# Side chains at the interface of a minibinder and a DUF2793 protein

The target is a DUF2793 domain-containing protein from Rhodobacterales, possibly a single domain of it: MAGFRAMLSRMRAIDPDLLGRWGLPGEPYIYEVLPDGSYHVADAAAPLSFSDDAAEMTWDDQVFDRQGAAGIGVEGAWRARDSAESWMFTADGSYQVGWGDARPPATGIWALHDHGRRLWTREKLAQLTTDGANVVFHLIDGGPQSYGYTVSDGIWTLLDPTSWKKRAAYHRL

The starting design is a minibinder of 73 residues: FNRRYLLKLLHAYLNFLPGDPELLSEVRKAILEAVKRGGSKEEVREALKEVLKRYGVDDKEFIDFLMDIVDNA

Folding the sequences together gives this model.
Amino acid sequence: MAGFRAMLSRMRAIDPDLLGRWGLPGEPYIYEVLPDGSYHVADAAAPLSFSDDAAEMTWDDQVFDRQGAAGIGVEGAWRARDSAESWMFTADGSYQVGWGDARPPATGIWALHDHGRRLWTREKLAQLTTDGANVVFHLIDGGPQSYGYTVSDGIWTLLDPTSWKKRAAYHRL
Amino acid sequence: FNRRYLLKLLHAYLNFLPGDPELLSEVRKAILEAVKRGGSKEEVREALKEVLKRYGVDDKEFIDFLMDIVDNA
Repeated sequence: MAGFRAMLSRMRAIDPDLLGRWGLPGEPYIYEVLPDGSYHVADAAAPLSFSDDAAEMTWDDQVFDRQGAAGIGVEGAWRARDSAESWMFTADGSYQVGWGDARPPATGIWALHDHGRRLWTREKLAQLTTDGANVVFHLIDGGPQSYGYTVSDGIWTLLDPTSWKKRAAYHRL
Repeated sequence: FNRRYLLKLLHAYLNFLPGDPELLSEVRKAILEAVKRGGSKEEVREALKEVLKRYGVDDKEFIDFLMDIVDNA
């Protein structure tokens, strides 16, 4: 009984039409809904370079200073020079980023592209649930956000539950 | 000023704001461009106000929500 109910809950946790990769027209970002209902965003891999001693890196035109133990690549702890961002890149391909205050850190995965000259990330933003007509974004950093939605012909449309105005139109990739 | 946190919030919230896709694209673009110029939080707010004024946006709740996103970055 428990296994059957767990299977039914999993089958109804997220509308299978939402699974997969989605984009916004003219934007480089990829939004991904995984089978476990998690919702992620991937940035385009951005240029990455290091100073000669690898004590500094430049990533997406932002300069970071290595924290703690010396190293030769992305792996390790970094502090942004122009903000309170603190990044930790671990060998297992995960990252964590903190904001310099009590806000929850963000997490995701990273990879090197273009022979180590570009750094790609994908961040978990929310857990999704659906109830037939509505999708709820349970934001990691925030409260639940509920919207009406449709999926038709490869387009995922979000609707304001009060005004019925279109909020977004994701195109399946 | 946590620029990547602001971009994170834009991904988490902006796609769900009222308005047509072109307005939302221009808002995102204005904020990104101000951030890439090395802009302060105040400069990001002003860039955002300029786009909202250009599109004739008068929804106070919407405007306040966007400003709150920037202010909390």

All structures and binding effects described here are computed, and none has been measured.

The site combines hydrophobic strand residues with charged and aromatic loops. In the starting model, binder helix 1 runs from target W59, E85 and W99 to a hydrophobic patch around F137, L139 and Y147. Helix 2 adds salt bridges to target E27 and D60. Each variant is compared with its parent, the best design up to that point.

## Helix 1 and its surroundings

The first variant combines Y5A and P18K, and the predicted effect is strongly negative. In the parent, Y5 of helix 1 lies against target W99 and R103 and hydrogen-bonds to D141, while P18, in the following loop, rests on target R167. The variant cannot be placed reliably on the target. Losing the ring or bringing a positive charge near R167 could each be responsible.

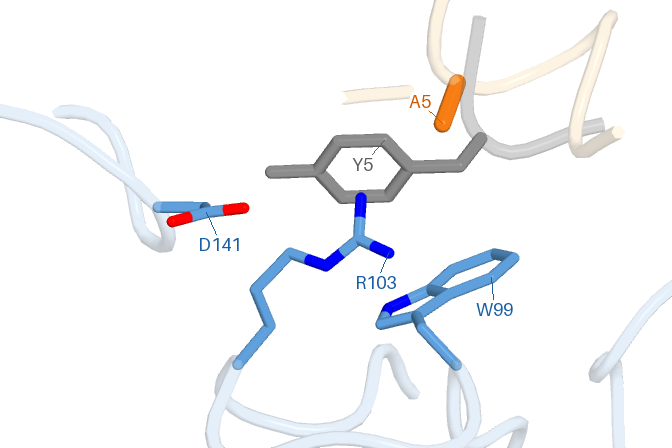
Y5A laid onto the parent's pose, with the old side chain gray, the new one orange and target W99, R103 and D141 blue. These views use one predicted model apiece and draw its polar contacts as dashes; the text goes by what most predictions agree on, which may be fewer bonds.

F1V, at the binder's N-terminus, has a large negative predicted effect. F1 only grazes target D82 and S83, yet with valine the model finds no dependable binding position. Such sparse contacts do not explain the loss.

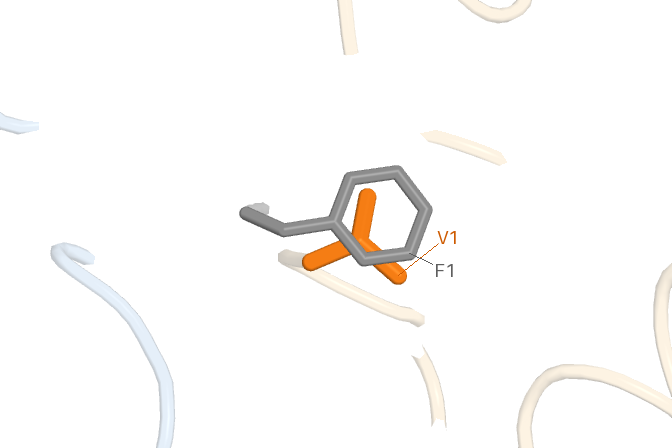
F1V, with no target residue near enough to draw.

For R28Y in helix 2, the prediction is strongly negative. Binder R28 lies against target E27 and forms a salt bridge with it. Tyrosine cannot supply the positive charge, which may be why the variant's placement becomes uncertain.

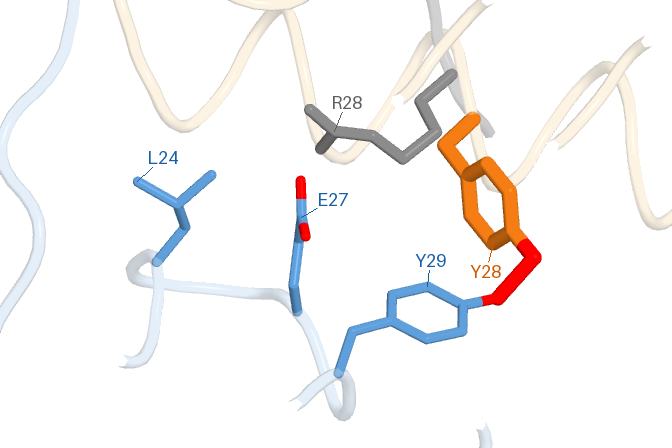
R28Y with target L24, E27 and Y29.

Pairing A12W in helix 1 with A73W at the C-terminus gives a sharply negative predicted effect. Binder A12 brushes target L125 and L139, and A73 brushes target R103. No convincing complex emerges with the tryptophans. A bulky ring at position 12 may crowd the interface, but neither change is tested alone.

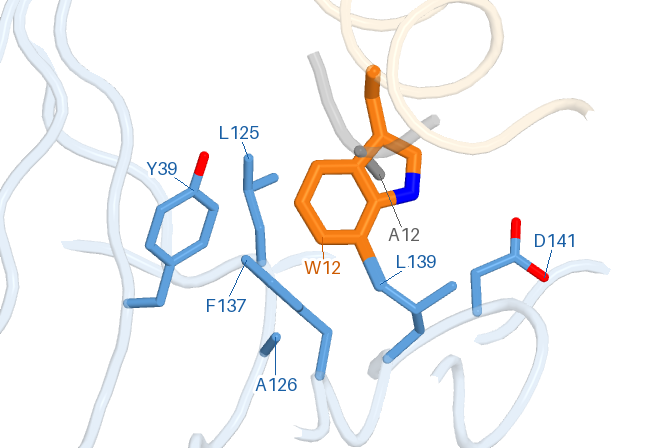
A12W among target Y39, L125, A126, F137, L139 and D141.

G19Q alters the loop after helix 1, and its predicted effect is positive. Neither residue keeps a steady contact with the target. Elsewhere, binder N15, F16 and R28 gain packing against target L24, Y170 and Y29, respectively, while binder K36 loses its salt bridge to D60. Replacing a flexible glycine may help indirectly, by adjusting how the helices sit. This variant becomes the parent.

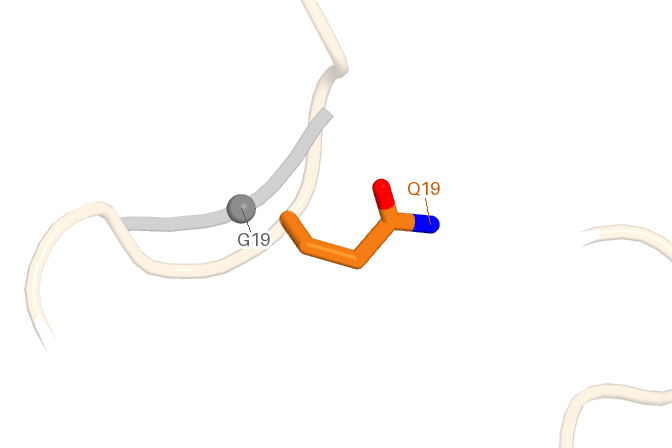
G19Q, with no target residue close enough to show.

Next door, P18E is strongly negative in the prediction. The proline packs against target R167, and although glutamate could in principle pair with that arginine, the variant has no well-defined bound position. Both replacements tried here, of opposite charge, appear in poorly rated variants, suggesting that proline's shape or rigidity is what counts.

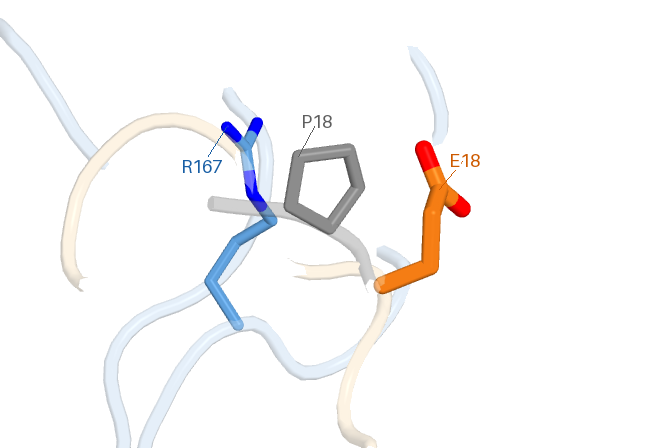
P18E laid onto the parent's pose beside target R167.

## The ends of helix 1 and the acidic loops

R4W and F16L change opposite ends of helix 1, with a large negative predicted effect. Binder R4 lies against target W59, E85, W87 and W99, forms a salt bridge with D60 and has a backbone hydrogen bond to E85. Binder F16 packs against target F137, Y147, L158 and Y170, with a backbone hydrogen bond to R167. Disturbing either cluster could account for the lack of a reliable complex.

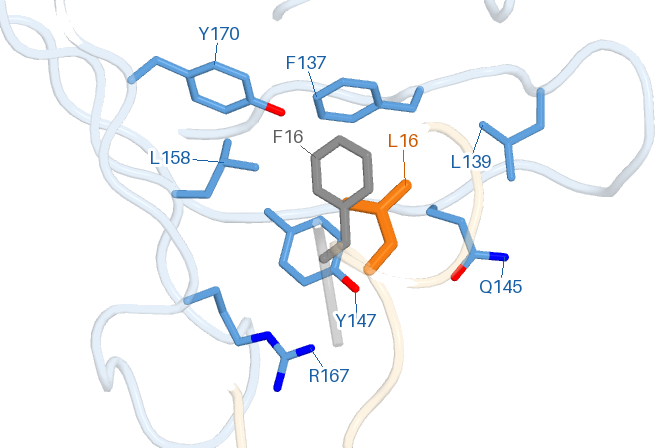
F16L with target F137, L139, Q145, Y147, L158, R167 and Y170.

With R4L alone, the predicted effect is strongly negative, and the binder's placement is again uncertain. Leucine is hydrophobic, but it lacks the reach and charge to pair with target D60. Arginine probably suits this site because it can both lie against tryptophan rings and complement nearby acids.

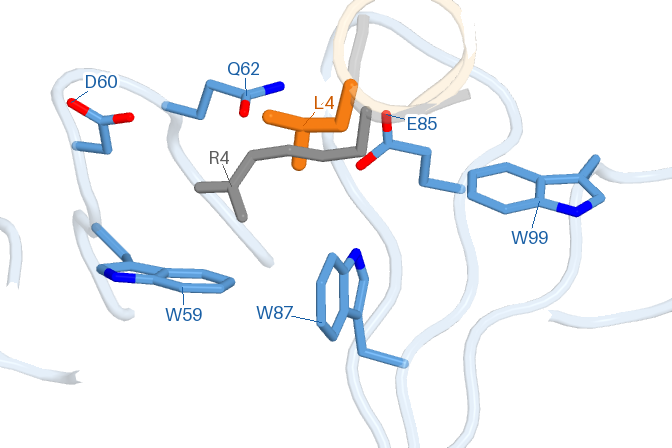
R4L laid onto the parent's pose among target W59, D60, Q62, E85, W87 and W99.

Y5L together with R28H yields a strongly negative prediction. In the parent, Y5 packs against target W99, R103 and D141 and hydrogen-bonds to D141, while R28 pairs with target E27 and leans on Y29. The variant settles into no trustworthy arrangement. Leucine removes the aromatic ring, and histidine is shorter than arginine and mostly uncharged, so either may contribute.

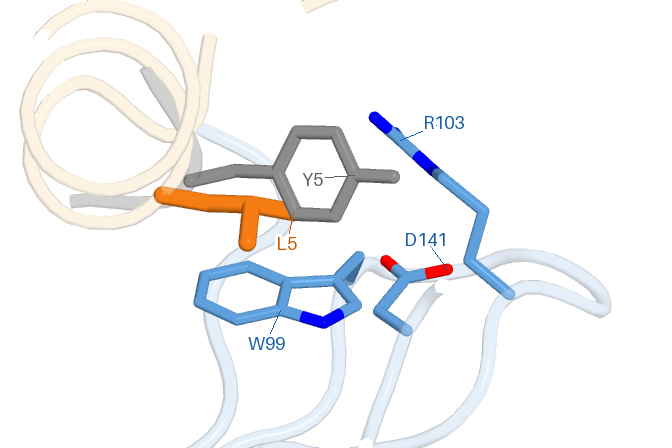
Y5L laid onto the parent's pose near target W99, R103 and D141.

When R4L is combined with Y5W, the predicted effect is heavily negative. The changes remove the charge that pairs with target D60 and the hydroxyl that bonds to D141, and the model cannot position the binder with confidence. Since R4L does comparable harm alone, this says little about tryptophan at position 5.

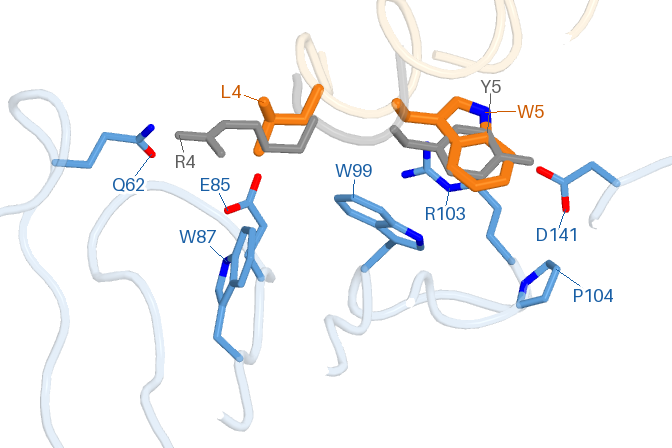
R4L and Y5W with target Q62, E85, W87, W99, R103, P104 and D141.

## Around target Y29 and R167

H11Y in helix 1 and L32Y in helix 2 together have a positive predicted effect. Binder H11 packs against target Y29 and V41 and hydrogen-bonds to Y31, whereas Y11 lies along target E27, P28 and Y29, with a backbone hydrogen bond to Y31. Binder L32 scarcely reaches target Y29, but Y32 packs against P28, Y29 and D43 and hydrogen-bonds to D43.

Elsewhere, binder K8 gains a salt bridge to target E123, and binder A12 and N15 gain packing against L125 and A168, respectively. Binder N2 and R3 each lose a contact with target E85, and Y5 loses its hydrogen bond to D141. Broader coverage of the target's P28–Y29 loop plausibly outweighs these losses, though neither tyrosine can be credited separately. Both are carried forward.

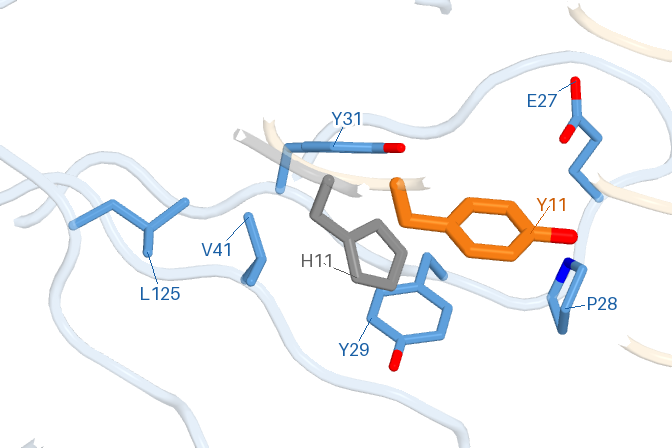
H11Y with target E27, P28, Y29, Y31, V41 and L125.

The predicted effect of N15P in helix 1 with N72D in helix 4 is neutral. N15's packing against target A168 gives way to glancing contacts with L24, Y31, R167 and A168, while binder residue 72 only skims target R103 in either form. Proline usually disrupts helices, but may be tolerated this near the end of one. The parent is retained.

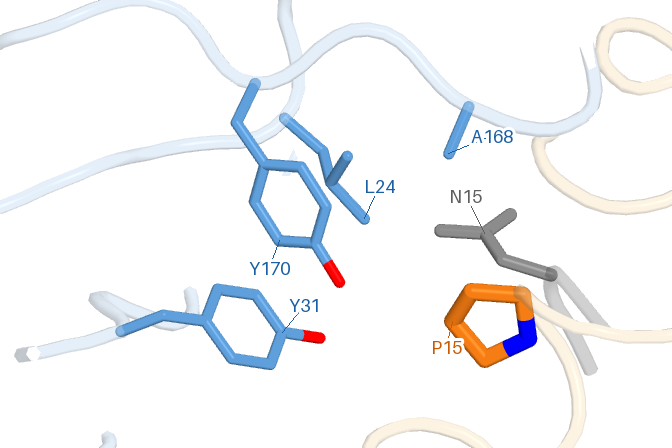
N15P near target L24, Y31, A168 and Y170.

L24K, in binder helix 2, gives a positive predicted effect. The leucine has no lasting target contact, whereas lysine hydrogen-bonds to the backbone of target R167. Binder P18 and P21 gain packing against target R167 and K166, respectively, although binder L17 loses a backbone hydrogen bond to R167. Lysine's long reach appears to help fasten helix 2 to this loop, and the variant becomes the parent.

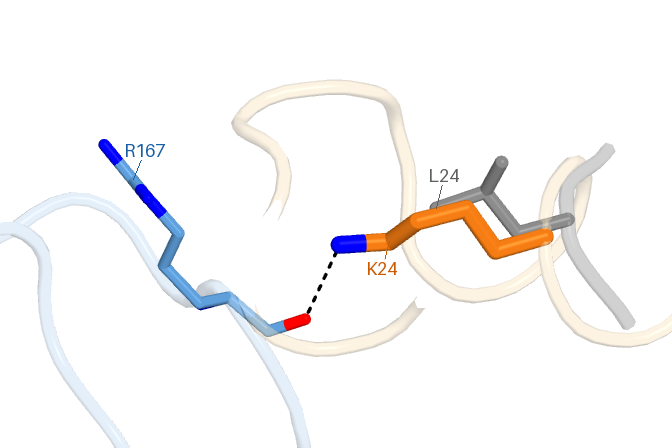
Binder L24K beside target R167.

## The middle of helix 1 and the N-terminus

K8Y is roughly neutral in the prediction. Tyrosine keeps the packing against target E123 but gives up the salt bridges to E123 and D141. Binder Y13 and F16 gain packing against target L125, and N15 gains a hydrogen bond to Y170, while binder N2 and P21 lose contacts with E85 and R167, respectively. The gains and losses may cancel, and K8 stays.

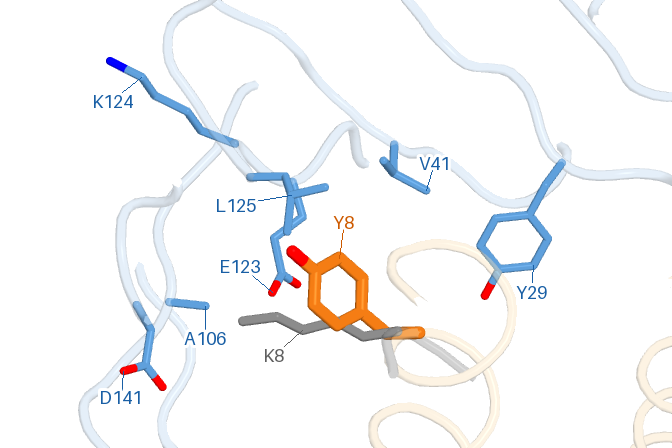
K8Y with target Y29, V41, A106, E123, K124, L125 and D141.

For F1Y, the predicted effect is essentially nil, so the parent stands. Either ring only grazes target D82 and S83, though binder N2 and R4 gain contacts with target E85. Set beside F1V, made in an earlier parent, this suggests a preference for an aromatic residue that the direct contacts leave unexplained.

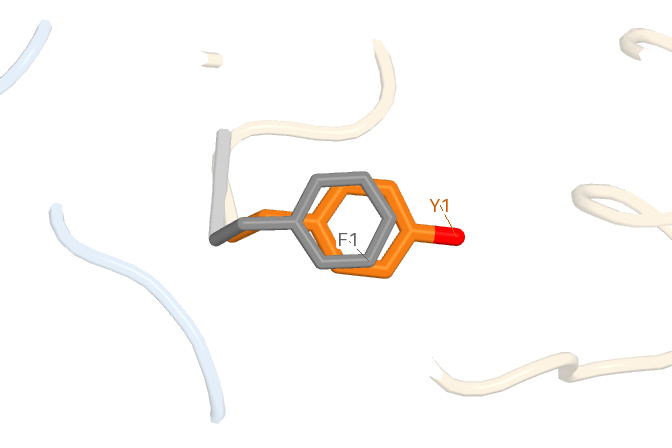
F1Y, with no target residue within drawing distance.

## The whole interface

The best design carries H11Y, G19Q, L24K and L32Y. Their combined predicted effect relative to the start is strongly positive, and the interface is modelled with confidence.

Its sequence is: FNRRYLLKLLYAYLNFLPQDPELKSEVRKAIYEAVKRGGSKEEVREALKEVLKRYGVDDKEFIDFLMDIVDNA

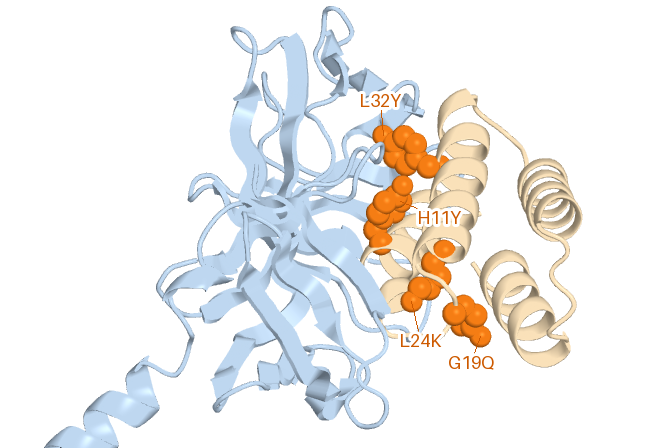
The final complex, with the target pale blue, the binder pale orange and the side chains that differ from the start as orange spheres.

The predictions favor a binder whose first helix carries the core of the interface. It places arginine at position 4 among the target's tryptophans and acids, and aromatic residues at 5, 13 and 16 against target W99, L139 and the F137–Y147 patch, although the need for each ring is not established separately. Tyrosines at binder positions 11 and 32 are favored as a pair over target P28 and Y29. Helix 2 does best with lysine at 24, reaching the backbone of target R167, and arginine at 28, opposite target E27. Outside the helices, the predictions favor proline at 18, glutamine over glycine at 19 and an aromatic ring at 1.

Binder positions 8, 15 and 72 tolerate the changes tried without benefiting from them. The predictions argue against replacing R4 or R28 with uncharged residues, putting a charge in place of P18, or shrinking F1 to valine, and against introducing tryptophans at 12 and 73 together.